# Side-chain replacements in an antibody Fv against a RelE/ParE family toxin

The target was a RelE/ParE family toxin of a type II toxin-antitoxin system from Pseudomonadota.

Toxin sequence: MNLKPTKQALKAISKLDAKQYRQVVSAILALLSNPEPHDSQKLRGAPRGERRLDVGEYRVIYSFDDNSVEVLVVGKRNDGDVYSAWERSK

Starting Fv, with heavy (HC) and light (LC) chains each numbered sequentially: VH: EVQLVQSGAEVKKPGESLKISCKGSGYTFTDYFIGWVRQMPGKGLEWMGIISPDSSSTRYSPSFQGQVTISADKSITTAYLQWSSLKASDTAMYYCARTDRHFNSEALDLWGQGTLVTVSS VL: DIVMTQTPLSSPVTLGQPASISCRSSQSLDKYEEIPSLSWLQQRPGQPPRLLIYELSKRFSGVPDRFSGSGAGTDFTLKISRVEAEDVGVYYCMQTLSTPFTFGGGTKVEIK

Folding the sequences together gives this model.
């Protein structure tokens, strides 16, 4: 199963401090084994079934199929920018 | 046994500083955010801001940005709300409350007993 | 900021009768989230607030099933099917979609 982060996601991850980087990256890698953890939810208006997963103060928007997990957006929870970035990427 | 215990009531004069505390016990403190809520006498609830005790990252309501400081010391499982110079209009009940950082809901599921702050000349 | 508007301001209710409290948001709370980030709090006289309902309609632990939450978009409702004496207090809705988090102005429930 392949991991496909966007440029936005990679840039956001690179700015995390060491602890948050470890937590966020670990949560993303866990999606490769279970892409629908109980603490994720499907987004409304998600043409490819995009989901969100909250990891500490960060929110990850992703999609998946049988072969891959695509990480679309990483940003701060309850900031509004995460959903705006996702809207632009649809 | 899971609780948030706040410091006691304060009577202050305008211009004085104050730091009130909120101690969490019976749960993993860094798994939750701590928020502060003001209730002026006879009024509703106002969200002041929130802190992640793990990272010390804060977000303030625009109404309180620059007016108060929210901080935490995770080694003693305690969050703080602080004024450098109190005004009479700061007279209110102040609550701390936690929200679960592991689920999608930011519901305030545990509340402190409140700290009454009275500022009068 | 998302403004939360509650009605009525005061709801005097006969013991054992239903009560209904309305909350309206200035923006949709379910544009991006299928389950709105909306909660309901109860503040009994002289007490701190406590959580009743989270994620629109889920009852928090220990909350009686006479409390129910519902709604969509910008319109939300808390219902108490049979008001008991212990239900006297002020009820607040709260949105946690985006910071600053905001409360409704409160609805006082009292026995008439």
């Amino acid at each position: 199963m392949n991991l496909k982060p966007t440029k936005q996601a990679l840039k956001a991850i690179s700015k995390l401090d060491a602890k948050q980087y470890r937590q966020v990256v670990s949560a993303i890698l866990a999606l490769l084994s279970n892409p629908e953890p109980h603490d994720s939810q499907k987004l409304r208006g998600a043409p490819r079934g995009e989901r969100r997963l909250d990891v500490g103060e960060y929110r990850v928007i992703y999609s998946f199929d049988d072969n891959s997990v695509e990480v679309l957006v990483v940003g701060k929870r309850n900031d509004g920018d995460v959903y705006s970035a996702w809207e632009r990427s649809k | 046994e899971v609780q948030l215990v706040q410091s006691g009531a304060e009577v202050k004069k305008p211009g004085e500083s104050l730091k009130i505390s909120c101690k969490g016990s019976g749960y993993t403190f860094t798994d939750y955010f701590i928020g502060w809520v003001r209730q002026m006498p006879g009024k509703g609830l106002e969200w002041m801001g929130i802190i992640s005790p793990d990272s010390s990252s804060t977000r303030y309501s625009p109404s309180f940005q620059g007016q108060v400081t929210i901080s935490a010391d995770k080694s003693i499982t305690t969050a703080y709300l602080q004024w450098s110079s109190l005004k009479a209009s700061d007279t209110a009940m102040y609550y701390c409350a936690r929200t679960d950082r592991h689920f999608n809901s930011e519901a305030l599921d545990l509340w402190g007993q409140g700290t009454l702050v009275t500022v009068s000349s | 900021d998302i403004v939360m508007t509650q009605t009525p301001l005061s709801s005097p209710v006969t013991l054992g009768q239903p009560a209904s409290i309305s909350c309206r948001s200035s923006q949709s709370l379910d544009k991006y989230e299928e389950i709105p980030s909306l909660s309901w709090l109860q503040q009994r006289p002289g007490q701190p607030p406590r959580l009743l309902i989270y994620e629109l309609s889920k009852r928090f632990s220990g909350v009686p099933d006479r409390f129910s939450g519902s709604g969509a978009g910008t319109d939300f409702t808390l219902k108490i099917s049979r008001v008991e004496a212990e239900d006297v207090g002020v009820y607040y809705c709260m949105q946690t979609l985006s910071t600053p988090f905001t409360f409704g102005g409160g609805t006082k429930v009292e026995i008439k």

All structures and binding changes were computed rather than measured, and reflect how a predictive model judged each mutant's interface.

## 1. HC Ser57His

In the starting design, HC Ser57 of CDR-H2 hydrogen-bonded to toxin Glu57 and Lys76. Its replacement was predicted to be strongly unfavorable. The mutant could not be placed reliably on the toxin, perhaps because an imidazole ring did not fit a site suited to a small hydroxyl group.

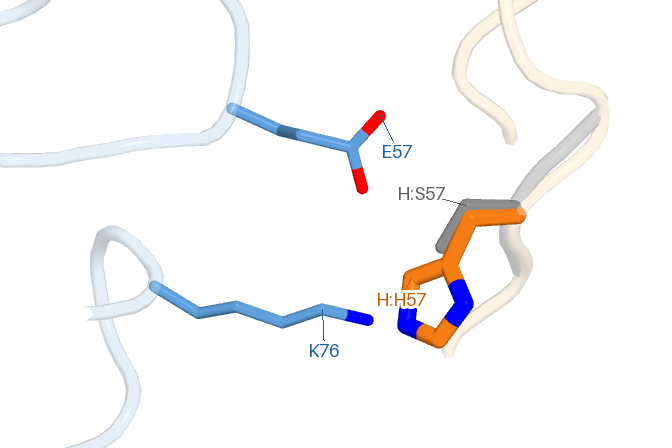
HC Ser57His overlaid on the starting pose, with the old side chain gray, the new one orange, and toxin Glu57 and Lys76 blue. The close-ups each come from a single predicted structure, whose polar contacts are dashed; the description keeps to bonds found in a majority of the models.

## 2. HC His102Asn + LC Asp30Gln

HC His102 only grazed toxin Asp39 and Arg77, whereas LC Asp30 held toxin Arg44 through packing, a salt bridge and a backbone hydrogen bond. The prediction was for much weaker binding than in the current lead, still the starting design. No dependable complex emerged. Loss of the salt bridge was a plausible cause, but neither replacement was tested alone.

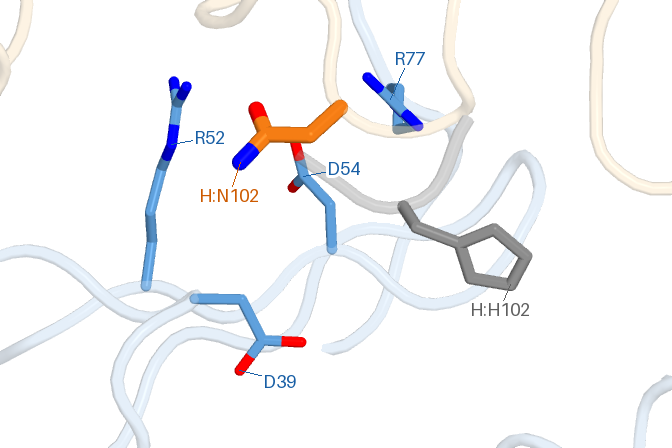
HC His102Asn overlaid on the lead's pose, with toxin Asp39, Arg52, Asp54 and Arg77.

## 3. LC Leu97Ala

LC Leu97 in CDR-L3 hydrogen-bonded to toxin Asn78 through its backbone. With alanine there, predicted affinity fell steeply, and the binding geometry became uncertain. The contacts did not explain this, since alanine offers the same backbone; leucine may have supported the loop's shape.

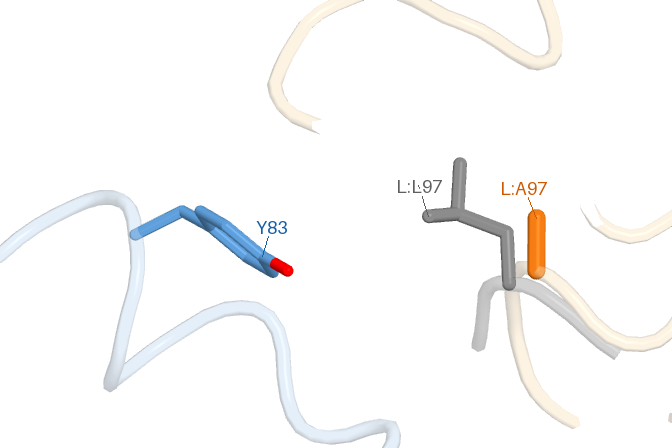
LC Leu97Ala, shown with toxin Tyr83.

## 4. HC Arg101Asp

The backbone of HC Arg101 in CDR-H3 hydrogen-bonded to toxin Arg77. For this binder, aspartate severely hindered modelled binding and left no trustworthy pose. The reversed charge may have been repelled by toxin Glu57, or may have disturbed the loop.

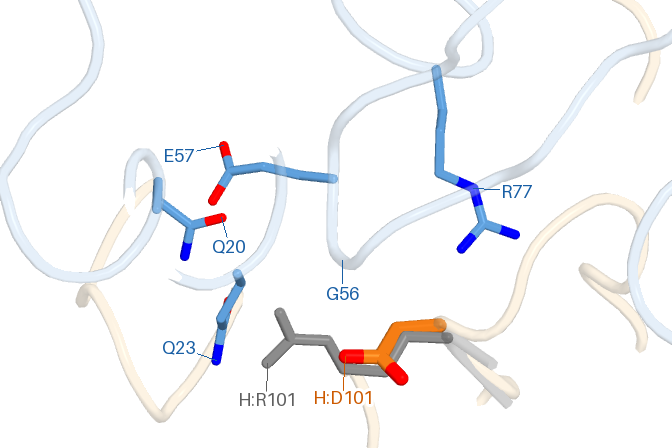
HC Arg101Asp superposed on the lead's pose, with toxin Gln20, Gln23, Gly56, Glu57 and Arg77.

## 5. LC Asp30Pro

LC Asp30 in CDR-L1 engaged toxin Arg44 with both side chain and backbone. Proline was computed to be highly unfavorable, and the model found no convincing complex. Proline lacks both a charge and an amide hydrogen and restricts the main chain, so it could have spoiled either interaction.

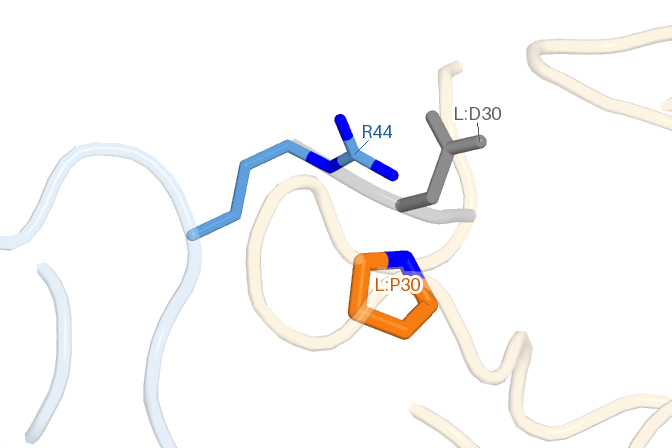
LC Asp30Pro overlaid on the lead's pose beside toxin Arg44.

## 6. HC Glu106Asp

HC Glu106 in CDR-H3 formed salt bridges with toxin Arg59 and Arg77 and packed against Arg77 and Asn78, but lay near the like charge of toxin Asp54. The prediction was enhanced binding, and this mutant became the current lead.

HC Asp106 kept the bridge to toxin Arg77 and gained a hydrogen bond to Asn78, while the packing, the Arg59 bridge and the close approach to Asp54 disappeared. Shortening the side chain by a methylene apparently placed the carboxylate well enough to outweigh the lost contacts.

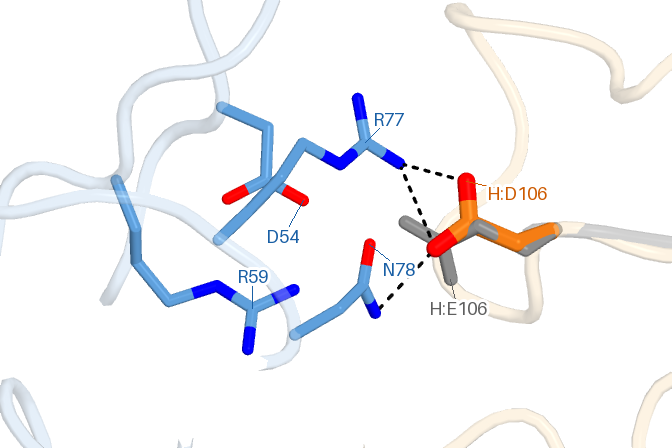
HC Glu106Asp among toxin Asp54, Arg59, Arg77 and Asn78.

## 7. LC Asp30Ser + LC Phe101Tyr

In the current lead, LC Asp30 made a backbone hydrogen bond to toxin Arg44, and LC Phe101 of CDR-L3 rested against toxin Asn78. With both replaced, predicted affinity dropped sharply, and no contacts could be assigned with confidence. Removing a charge near Arg44 or crowding Asn78 with an added hydroxyl could each have been responsible.

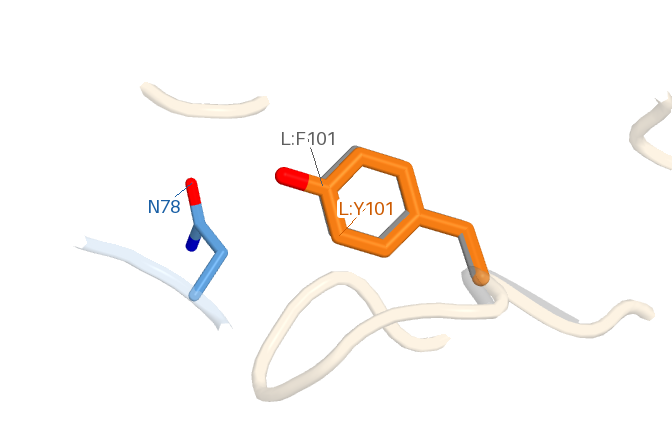
LC Phe101Tyr superposed on the lead's pose beside toxin Asn78.

## 8. HC Ser52Tyr + HC Phe103Ser

HC Ser52 in CDR-H2 hydrogen-bonded to toxin Glu57, while HC Phe103 in CDR-H3 scarcely reached toxin Arg77. Together the replacements helped predicted binding, and both joined HC Asp106 in the current lead.

HC Tyr52 lay against toxin Gly56 and Glu57, and the backbone of HC Ser103 hydrogen-bonded to toxin Arg77, although HC Asn104 lost its packing against toxin Arg52. The ring may have covered the main chain exposed at glycine, and serine may have let CDR-H3 settle, but their contributions could not be separated.

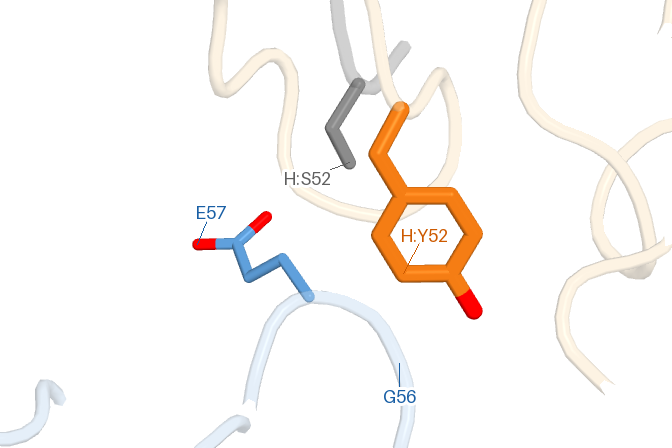
HC Ser52Tyr with toxin Gly56 and Glu57.

## 9. HC Arg59His

HC Arg59 in CDR-H2 hydrogen-bonded to the backbone of toxin Arg77 and Asn78. Histidine was predicted to be very unfavorable. It leaned on toxin Asp79 instead, and LC Thr96, Leu97 and Thr99 lost their backbone hydrogen bonds to toxin Asn78. Arginine's long reach therefore seemed to hold this toxin loop where the LC could also grip it.

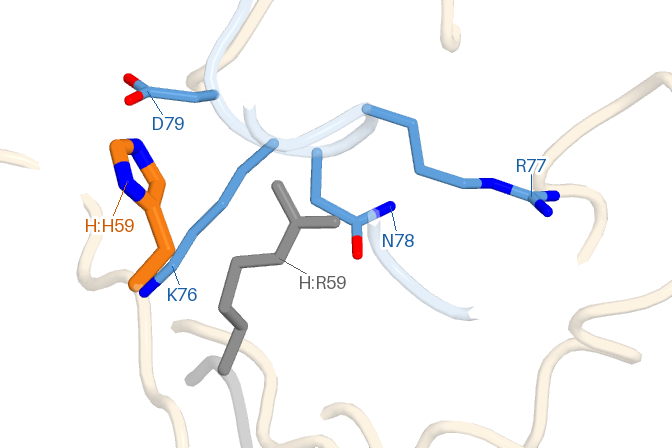
HC Arg59His with toxin Lys76, Arg77, Asn78 and Asp79.

## 10. HC Asp54Ser

HC Asp54 in CDR-H2 made a salt bridge with toxin Lys19 and a hydrogen bond to toxin Gln23, both helical residues. The computed result was reduced binding. Serine offered only a backbone hydrogen bond to Lys19, and HC Ser103 lost its bond to toxin Arg77. A neutral hydroxyl was probably a poor substitute for a carboxylate facing lysine.

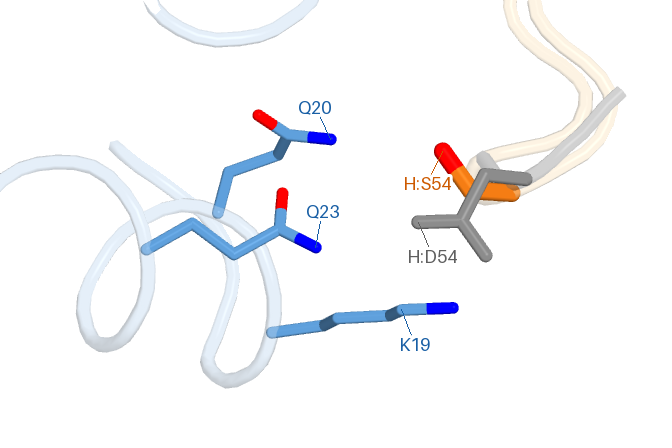
HC Asp54Ser with toxin Lys19, Gln20 and Gln23.

## 11. HC Phe33Lys

HC Phe33 in CDR-H1 packed against toxin Glu57 and Arg77. With lysine in its place, modelled affinity fell far below that of the current lead, and no credible pose remained. A flexible cation probably could not reproduce the ring's flat surface, and Arg77 may have repelled it.

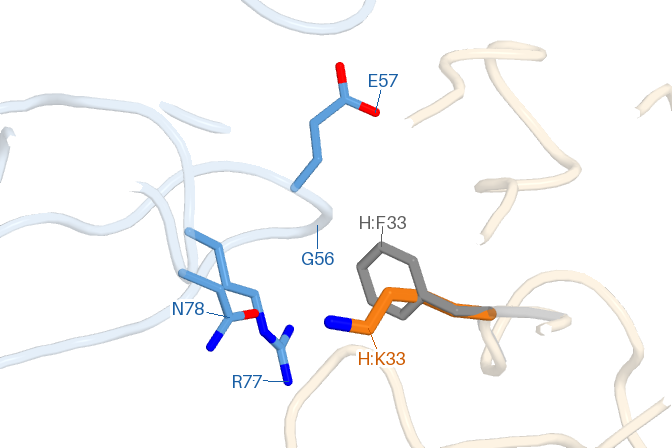
HC Phe33Lys overlaid on the lead's pose, with toxin Gly56, Glu57, Arg77 and Asn78.

## 12. LC Lys31Asp

LC Lys31 in CDR-L1 made only glancing contact with toxin Arg44. For this binder, aspartate greatly hindered predicted binding.

The new residue had no stable toxin contact, and LC Glu33 lost its packing against toxin Tyr83. Packing appeared elsewhere, with HC Phe33, HC Asp54 and LC Asp30 meeting toxin Gly56, Lys19 and Arg44, respectively. These shifts did not explain so large a loss. Lysine may have balanced the charge of its acidic neighbors, LC Asp30, Glu33 and Glu34.

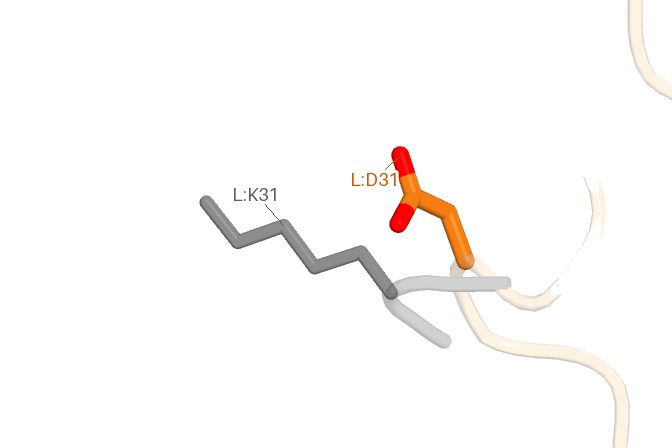
LC Lys31Asp, with no toxin residue near enough to be drawn.

## 13. HC Tyr52Trp

HC Tyr52 covered toxin Gly56 and Glu57. Tryptophan was predicted to be unfavorable. It covered the same residues, and HC Asp54 gained packing against toxin Lys19, but HC Ser103 lost its backbone bond to toxin Arg77. The larger ring may have shifted the fit without reaching any new partner itself.

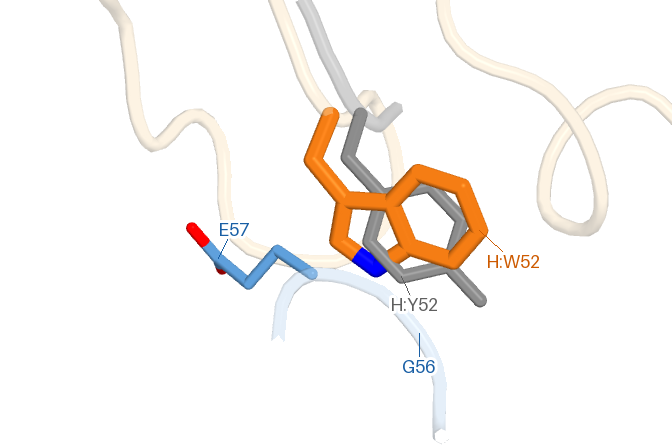
HC Tyr52Trp with toxin Gly56 and Glu57.

## 14. LC Lys31Trp

LC Lys31 sat at the edge of the interface, just brushing toxin Arg44. The prediction for tryptophan was greatly reduced binding, with no reliable placement on the toxin. Since an acid and a bulky aromatic both fared badly, lysine's contribution probably lay in its charge or its effect on loop shape.

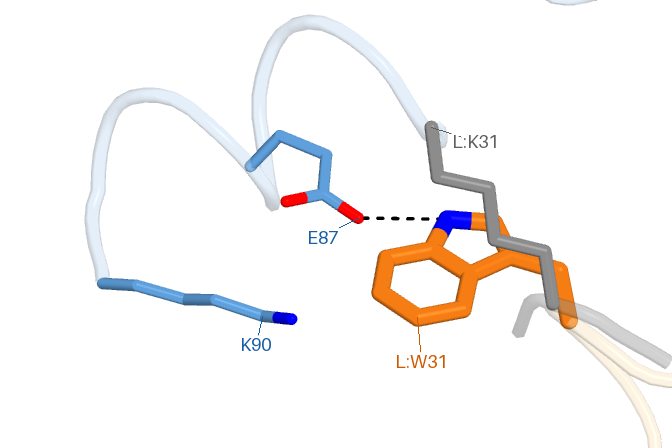
LC Lys31Trp with toxin Glu87 and Lys90.

## 15. HC Asn104Glu

HC Asn104 in CDR-H3 hydrogen-bonded through its backbone to toxin Arg52. When it became glutamate, predicted affinity fell. The backbone bond persisted, so the contacts gave no direct explanation, although a negative charge near toxin Asp39 may have been costly.

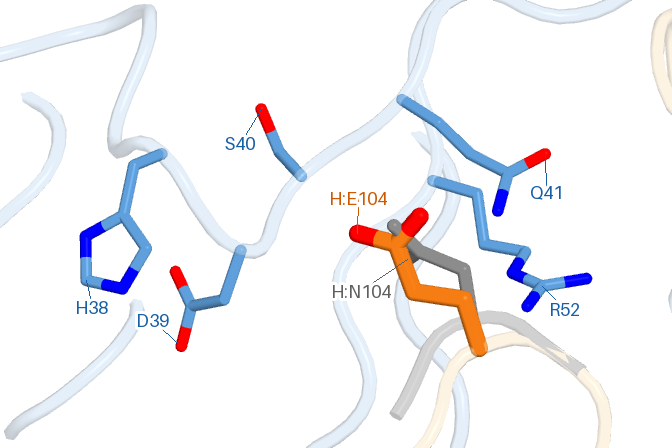
HC Asn104Glu with toxin His38, Asp39, Ser40, Gln41 and Arg52.

## 16. HC Phe33Gln + LC Tyr32Gln

HC Phe33 lay against toxin Glu57 and Arg77. LC Tyr32 in CDR-L1 nestled against Tyr83, Trp86 and Glu87 of a toxin helix and shared a main-chain hydrogen bond with toxin Arg44. The paired replacements severely hindered computed binding and left the pose unresolved. Lost aromatic packing was the likely cause, though the share of each site remained unknown.

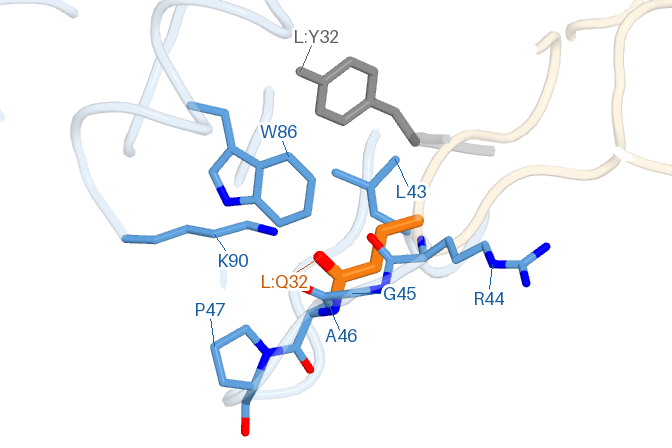
LC Tyr32Gln superposed on the lead's pose, with toxin residues including Leu43, Arg44, Trp86 and Lys90.

## 17. HC Asn104Leu

In the current lead, HC Asn104 contributed only its backbone hydrogen bond to toxin Arg52. Leucine was predicted to be favorable and was carried forward.

It kept that bond and added packing against toxin Asp39 and Ser40. Elsewhere, HC Phe33 exchanged contact with toxin Glu57 for Gly56, which HC Tyr52 relinquished. An uncharged, branched side chain could presumably lie against this polar loop without the electrostatic cost of glutamate.

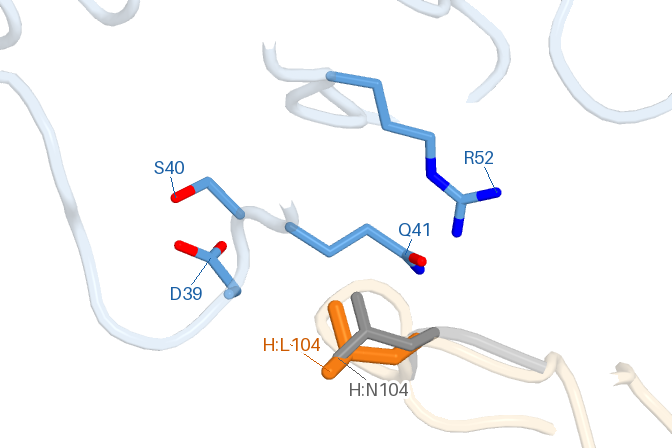
HC Asn104Leu with toxin Asp39, Ser40, Gln41 and Arg52.

## The best design and the toxin's preferences

Mutant 17, carrying HC Ser52Tyr + HC Phe103Ser + HC Asn104Leu + HC Glu106Asp, was the best overall. Its predicted binding was far better than that of the starting design, and its interface was modelled with confidence.

Final sequence: VH: EVQLVQSGAEVKKPGESLKISCKGSGYTFTDYFIGWVRQMPGKGLEWMGIIYPDSSSTRYSPSFQGQVTISADKSITTAYLQWSSLKASDTAMYYCARTDRHSLSDALDLWGQGTLVTVSS VL: DIVMTQTPLSSPVTLGQPASISCRSSQSLDKYEEIPSLSWLQQRPGQPPRLLIYELSKRFSGVPDRFSGSGAGTDFTLKISRVEAEDVGVYYCMQTLSTPFTFGGGTKVEIK

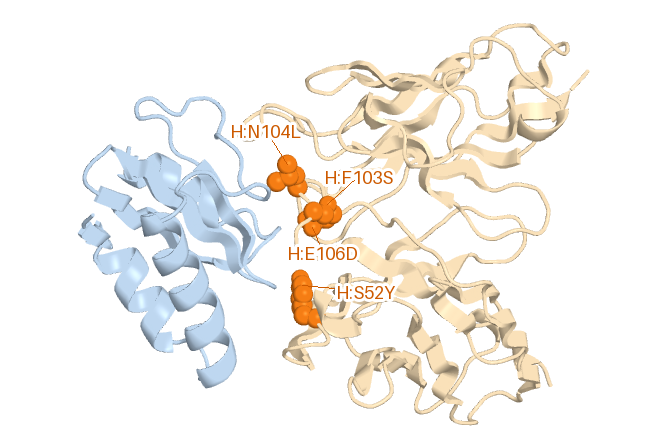
The whole final complex, with the toxin pale blue, the Fv pale orange and the side chains that differ from the start as orange spheres.

The predictions favored a binder that surrounded toxin Arg77 and Asn78 with an aromatic ring at HC 33, a long hydrogen-bond donor at HC 59, a short acid at HC 106, and backbone groups from CDR-H3 and CDR-L3. HC Asp106 lay near toxin Asp54 in the final model, so relief of repulsion was a doubtful explanation for its advantage.

Around this center, they favored tyrosine over tryptophan at HC 52, in a design that also had serine at HC 103. They also preferred a small hydroxyl at HC 57, an acid at HC 54 facing toxin Lys19, and leucine over an amide or acid at HC 104. CDR-L1 fared best unchanged, with LC Asp30 at toxin Arg44 and LC Tyr32 against the helix. LC Glu33 paired with toxin Arg52 and Arg59 but was never varied.

The predictions argued against exchanging interface aromatics for polar residues, placing proline at LC 30, reversing the charge of HC Arg101, or treating LC Lys31 and LC Leu97 as dispensable because their side chains made little contact with the toxin.